# Substitutions in a nanobody against a BrnT family toxin

The target is a BrnT family toxin from Betaproteobacteria.

Target sequence: MKYEFDPVKNASNIIKHGLSLEDAQWLEWETAYILEDTRKAYPERRYQALGLIEERLHMLVFCMPDSQTIRVISLRKANRREVKIYAENS

Starting nanobody, numbered sequentially along the chain: EVQLVESGGGLVQPGGSLRLSCAASGFNSFIYYMSWVRQAPGKGLEWIGRILLEIFISYNPSLKSLVTISRDNSKNTLYLQMNSLRAEDTATYYCARSKGGTYAMDYWGQGTTVTVSS

The predicted pose of the binder on its target:
């Protein structure tokens, strides 16, 4: 299983959220709550994962270019609404 | 409406192989932990394994050499391949949707019965 990301998006994510997209590798998938991202008609299927990194809930936007690869699009700490969604679905 | 429908059960001789299917509808099973669980007659539930996406697969260690979990996302369907079947593998086999990373399951199929007998 492989993580990948666009370096330009990584730089933007660090500026905007203080987090490297590399940190997605530490997300606890076992306890994650995942939604399909239907906010836009993306050219590929995108997903949102609410999952723990070091006991703090995060929101990861990703897609899967193949069955063994997670392409990380954005990563940030979860907001209050997302924490509530996670609690209601876990 | 969330539904899970198992199929592929039946009578099989010892040493045989069988592939079970779990057709999901009303939700995208790809983004949930989906489990296979079995119950032999007169026994408790025995967890077989689970899958998330196509890459996070875990098995009951005592069954790992006998089973393979896979899926076809285009059909929203899971599979359980069972090999070298023995009489103790006689059970009703269920698929179930897990809540997050817990083994608490919020939706179950009706089950499909596998009988291993001469």
């Amino acid at each position: 299983m492989k993580y990948e990301f666009d370096p330009v998006k990584n730089a933007s994510n660090i500026i905007k959220h203080g987090l490297s997209l590399e940190d997605a590798q530490w997300l606890e998938w076992e306890t994650a709550y995942i939604l399909e991202d239907t906010r836009k008609a993306y050219p590929e299927r995108r997903y949102q994962a609410l999952g723990l990194i070091e006991e703090r809930l995060h929101m990861l936007v990703f897609c899967m270019p193949d069955s063994q690869t997670i392409r990380v699009i954005s990563l940030r700490k979860a907001n209050r609404r997302e924490v509530k969604i996670y609690a209601e679905n876990s | 409406e969330v539904q899970l429908v198992e199929s592929g059960g039946g009578l099989v001789q010892p040493g045989g192989s069988l592939r079970l299917s779990c057709a999901a509808s009303g939700f995208n099973s790809f983004i949930y932990y989906m489990s296979w669980v079995r119950q032999a007659p007169g026994k408790g539930l025995e967890w077989i394994g689970r899958i998330l996406l196509e890459i996070f697969i875990s098995y009951n260690p005592s069954l790992k050499s006998l089973v393979t979990i896979s899926r076809d996302n285009s059909k929203n369907t899971l599979y359980l391949q069972m090999n070298s079947l023995r009489a103790e593998d006689t059970a009703t086999y269920y698929c179930a949707r897990s809540k997050g990373g817990t083994y608490a399951m919020d939706y179950w199929g009706q089950g499909t019965t596998v009988t291993v007998s001469s």

All structures and outcomes here are computed predictions, untested by experiment.

1. What does L52D/G101L/Y103F do to the starting design? Predicted binding is much weaker. Originally, binder L52 rests against target I34, G101 grazes target T31, and Y103 has no steady partner. The variant cannot be placed reliably. A charge beside I34 may be costly, but the substitutions cannot be judged separately.

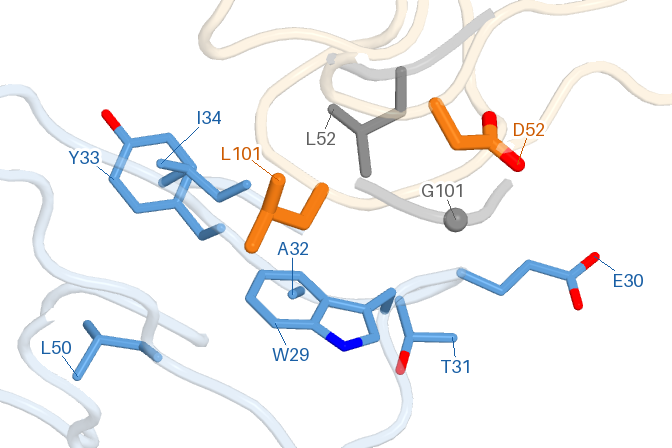
G101L and L52D overlaid on the earlier pose, with old side chains gray, new ones orange, and target residues including T31 and I34 blue. The close-ups each come from a single predicted structure, whose polar contacts are dashed; the description keeps to bonds found in a majority of the models.

2. How does F30V/I55F/I57V compare with the start? It is expected to be a weaker binder. Binder F30 lies against target Y47 and M64, which the shorter valine apparently cannot reach. F55 keeps target M1 and I70 and trades Q68 for S67, while position 57 makes no lasting contact either way.

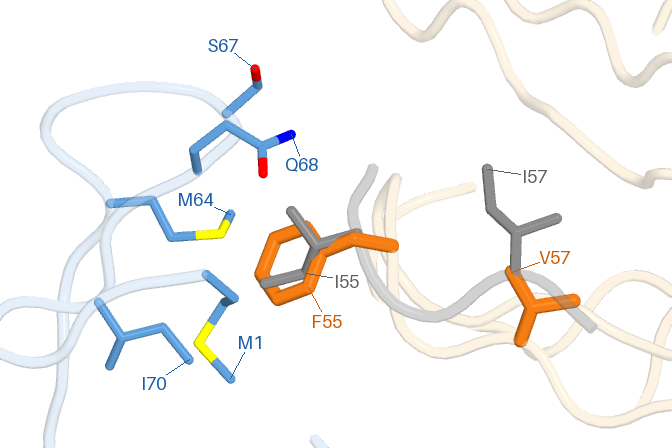
I55F and I57V, shown with target M1, S67, Q68 and I70.

3. Does F30L/Y103G help or hurt? It is expected to hurt, so the starting design stays. Binder L30 keeps target Y47 but loses M64, and position 103 has no stable contact before or after. Together with the previous variant, this suggests that position 30 benefits from a broad aromatic ring.

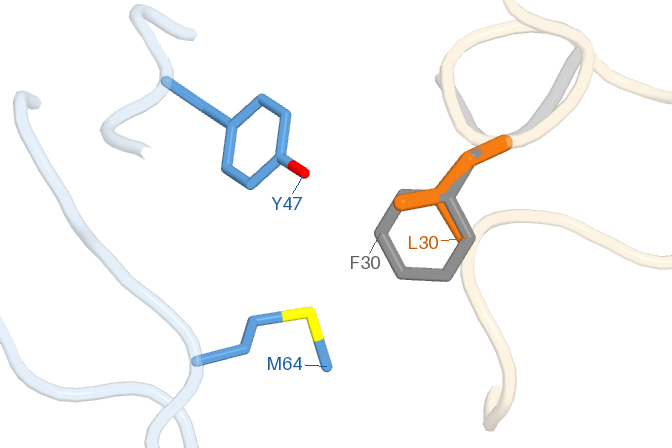
F30L with target Y47 and M64.

4. What follows from G100D alone? It is predicted to be strongly deleterious. Binder G100 lightly brushes target E30, T31 and A32, and the variant has no dependable pose. Aspartate may be repelled by E30 or may reshape the binder's CDR3 loop.

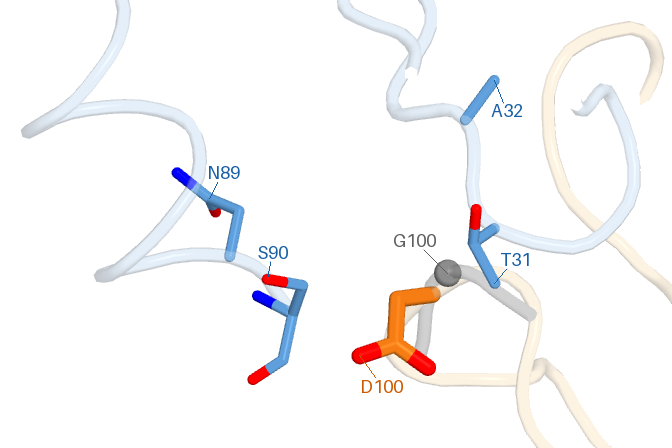
G100D overlaid on the earlier pose, with target T31, A32, N89 and S90.

5. How does L53T/I55Q/F56V fare? It is expected to be a far weaker binder. In the starting CDR2 loop, L53 meets target M64, I55 meets target M1, Q68 and I70, and F56 meets target M1, W29 and I70. No trustworthy pose emerges, plausibly because smaller or more polar side chains cover this largely hydrophobic surface poorly.

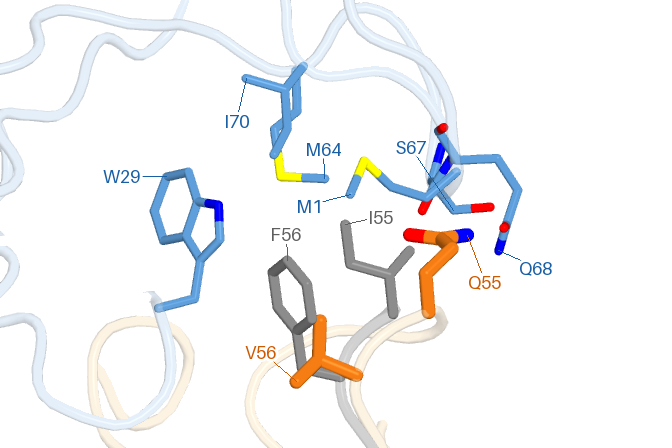
I55Q and F56V overlaid on the earlier pose, with target M1, W29, Q68 and I70.

6. What is the effect of Y33W/I55V/G100P? Predicted binding is stronger, and this becomes the best design so far. Binder Y33 leans only on target E30, whereas W33 lies against target W29 and E30 and hydrogen bonds to their backbone. V55 keeps target M1 and Q68 and exchanges I70 for M64. P100 gains packing against target Y33 and may stiffen CDR3, while binder Y103 now reaches target E30. Any of these changes could contribute.

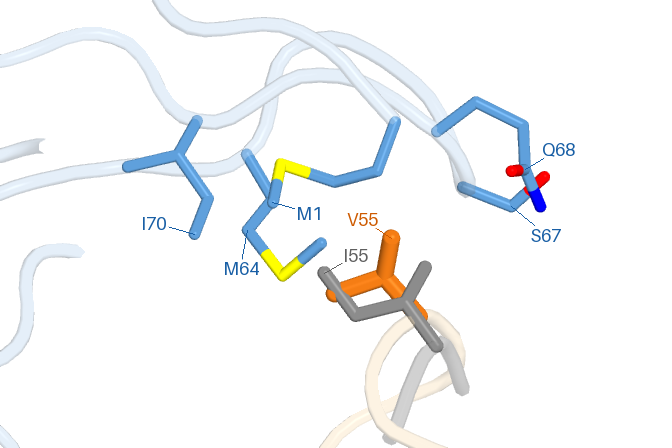
I55V with target M1, M64, Q68 and I70.

7. What happens when L53D/G101L is added to this design? The pair is predicted to be highly deleterious. Binder L53 sits against target F62 and M64, and G101 skims target T31, A32, Y86, N89 and S90. The variant's placement is uncertain. Aspartate probably suits the hydrophobic patch badly, and leucine may not fit where glycine does.

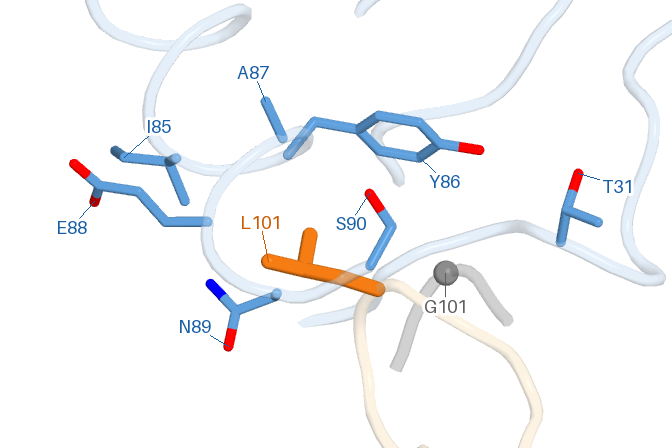
G101L overlaid on the earlier pose, with target T31, Y86, N89 and S90.

8. Where does L53F/V55Y/Y103K stand against the best design so far? It is predicted to be about neutral and is not kept. Binder F53 adds target W29 and I34 to F62 and M64. Y55 hydrogen bonds to the backbone of target M1 but leaves M64. K103 loses tyrosine's hydrogen bond to target E30 and its packing on E30 and T31, and binder F56 loses target I70. Gains and losses may cancel.

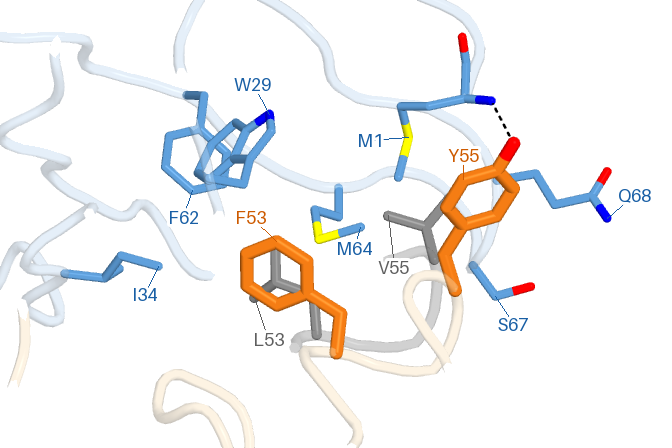
V55Y and L53F with target M1, W29, I34, F62 and M64.

9. How does the design respond to L52E/F56M/G101R? Predicted binding is far weaker, with no reliable pose. Beforehand, binder L52 touches target W29 and I34, and F56 touches target M1, W29 and I70. Adding a charge and removing a ring could spoil this nonpolar cluster, and arginine could crowd the close approach at binder position 101.

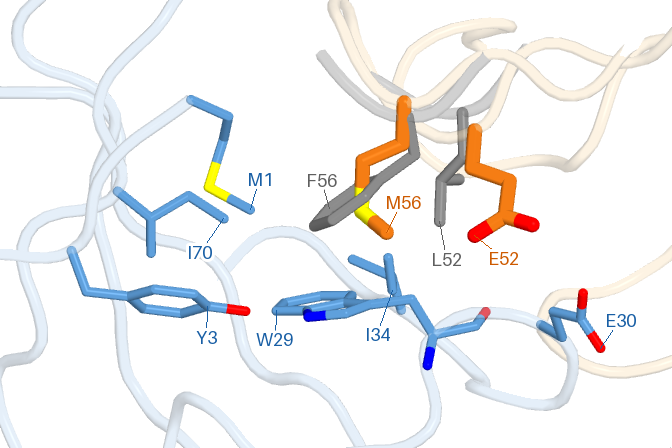
F56M and L52E overlaid on the earlier pose, with target M1, W29, I34 and I70.

10. What comes of I31L/Y103F? The variant is expected to be a stronger binder, and both substitutions are carried forward. Binder L31 meets target I34, L35 and Y47, just as isoleucine does. F103 still touches target E30 but gives up the hydrogen bond and the contact with T31, and binder T102 loses target S90. These contacts do not explain the gain.

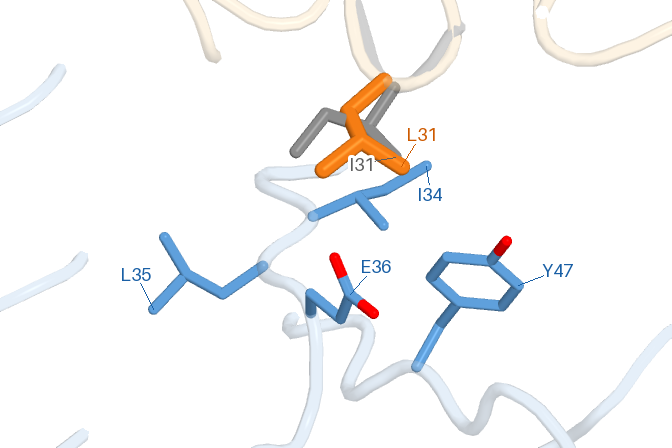
I31L with target I34, L35 and Y47.

11. Is F103G alone beneficial, neutral or deleterious? It is predicted to be beneficial and joins the best design so far. Binder F103 rests on target E30, while glycine has no steady partner. The ring therefore seems dispensable, and removing it may let CDR3 settle better, though the contacts do not show this. The result also points toward F30L as the likelier liability in variant 3.

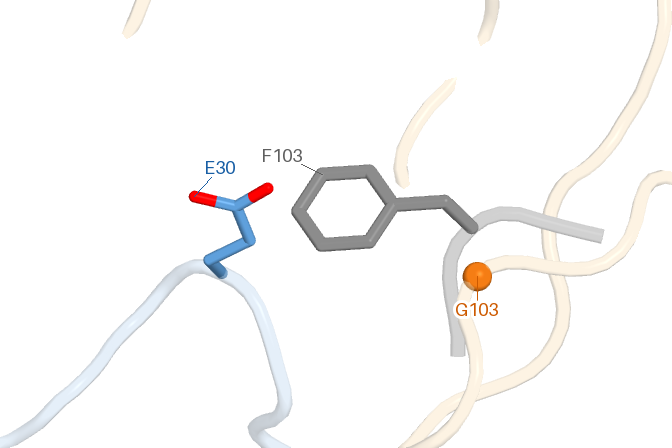
F103G with target E30.

12. What does V55I/P100G, which restores two starting residues, do? It is far inferior by the score. Binder I55 keeps valine's contacts with target M1, M64 and Q68 and adds I70. G100 loses proline's packing against target Y33 and N89 and only grazes E30. Losing the proline seems the likelier cause, although it is not tested alone.

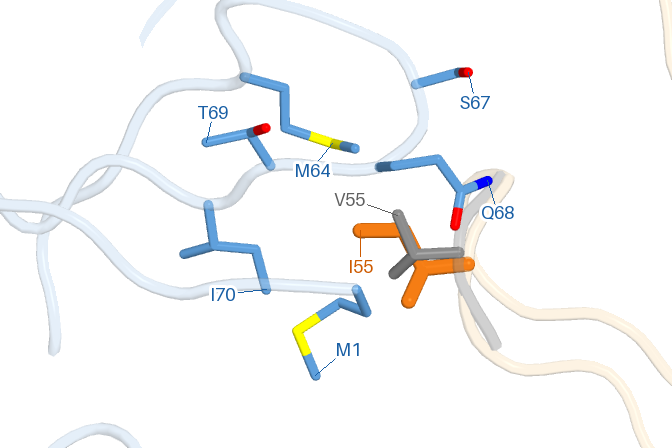
V55I with target M1, M64, Q68 and I70.

13. How does K99S affect the design? Predicted binding is essentially unchanged, and K99 stays. The binder's lysine only brushes target N89 and S90, and serine makes no lasting contact, so this side chain probably contributes little. Binder V55 picks up target S67 and I70 without evident benefit.

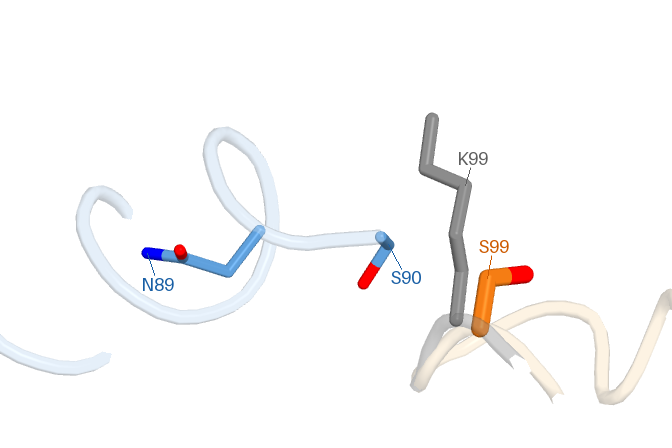
K99S with target N89 and S90.

14. What is the outcome of L31I/L52W/F56D? The variant is expected to be a much weaker binder. It cannot be positioned with confidence. Isoleucine at binder position 31 is compatible with the starting pose, so suspicion falls on the others. W52 may be too bulky against target W29 and I34, and D56 would bring a charge to target M1, W29 and I70.

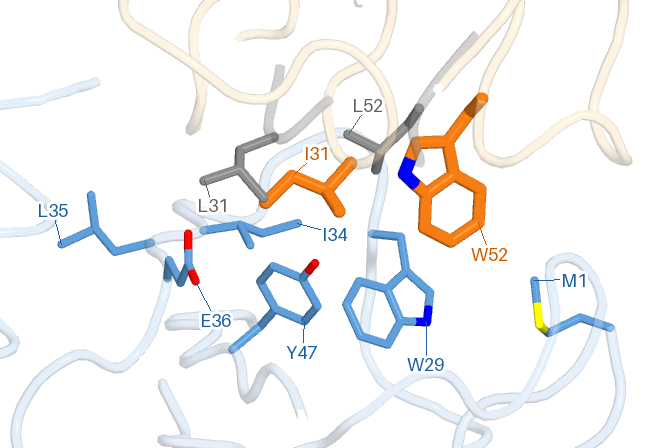
L31I and L52W overlaid on the earlier pose, with target W29, I34, L35 and Y47.

15. Does E54L/P100Y help or hurt? It is expected to hurt greatly. Binder position 54 touches target S67 either way. Y100 lies against target T31, N89 and S90 and hydrogen bonds to the N89 backbone, but loses proline's contact with target Y33. That contact or proline's rigidity may matter more than the new ones, though E54L could share the blame.

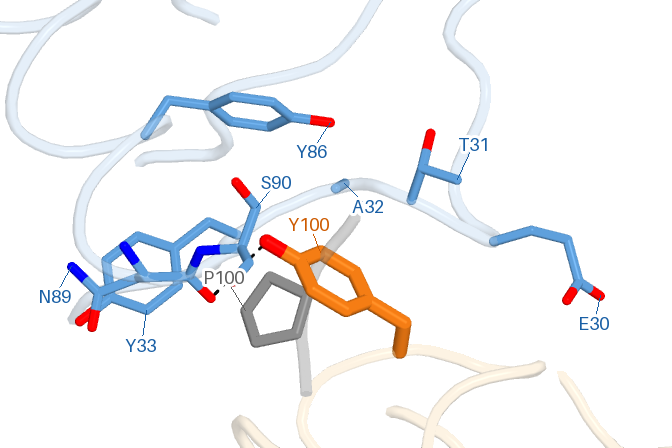
P100Y with target T31, Y33, N89 and S90.

16. How does L52I alone compare with the best design so far? Predicted binding is much weaker. Binder L52 spans target W29 and I34, whereas I52 keeps only I34, and binder L53 takes up contact with W29. Since the two side chains are equally large and similarly hydrophobic, shape is the likely reason: isoleucine branches closer to the backbone.

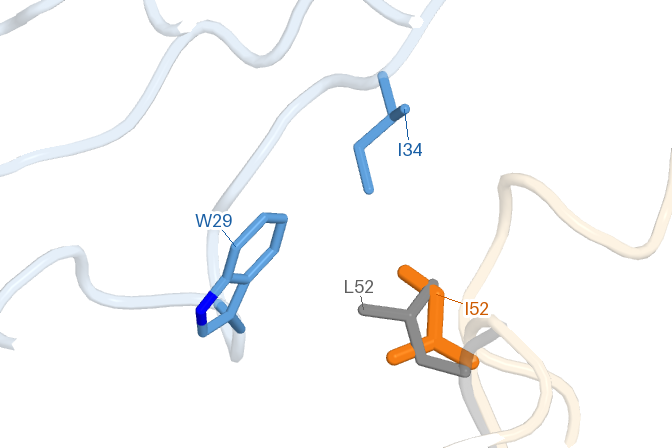
L52I with target W29 and I34.

The best design overall is variant 11, which carries I31L/Y33W/I55V/G100P/Y103G. It has a confidently modelled interface and is expected to be a much stronger binder than the start.

Final sequence: EVQLVESGGGLVQPGGSLRLSCAASGFNSFLYWMSWVRQAPGKGLEWIGRILLEVFISYNPSLKSLVTISRDNSKNTLYLQMNSLRAEDTATYYCARSKPGTGAMDYWGQGTTVTVSS

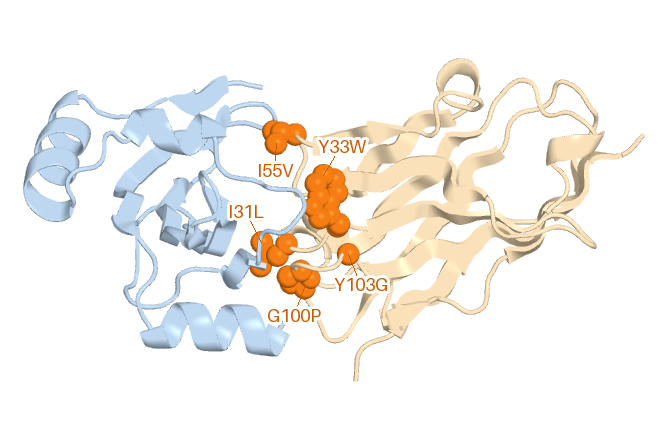
The final complex, with the target pale blue, the binder pale orange, and side chains that differ from the start as orange spheres.

The predictions favor a binder with a hydrophobic face built from CDR1 and CDR2. In CDR1, that means an aromatic F30 on target Y47 and M64, an aliphatic residue at 31 on target I34, L35 and Y47, and W33 hydrogen bonding to the backbone of target W29 and E30. In CDR2, they favor leucine specifically at 52 for target W29 and I34, a sizeable nonpolar residue at 53 for target F62 and M64, and F56 for target M1, W29 and I70. Position 55, best represented by valine, appears more tolerant, and binder R50 forms a salt bridge with target E30.

In CDR3, the predictions favor P100 against target Y33 and N89, G101 making a backbone-to-backbone hydrogen bond with target T31, and glycine at 103. They argue against shrinking binder F30, replacing P100, enlarging G101, or placing acidic residues at 52, 53, 56 or 100, although most of these warnings rest on variants with several substitutions at once.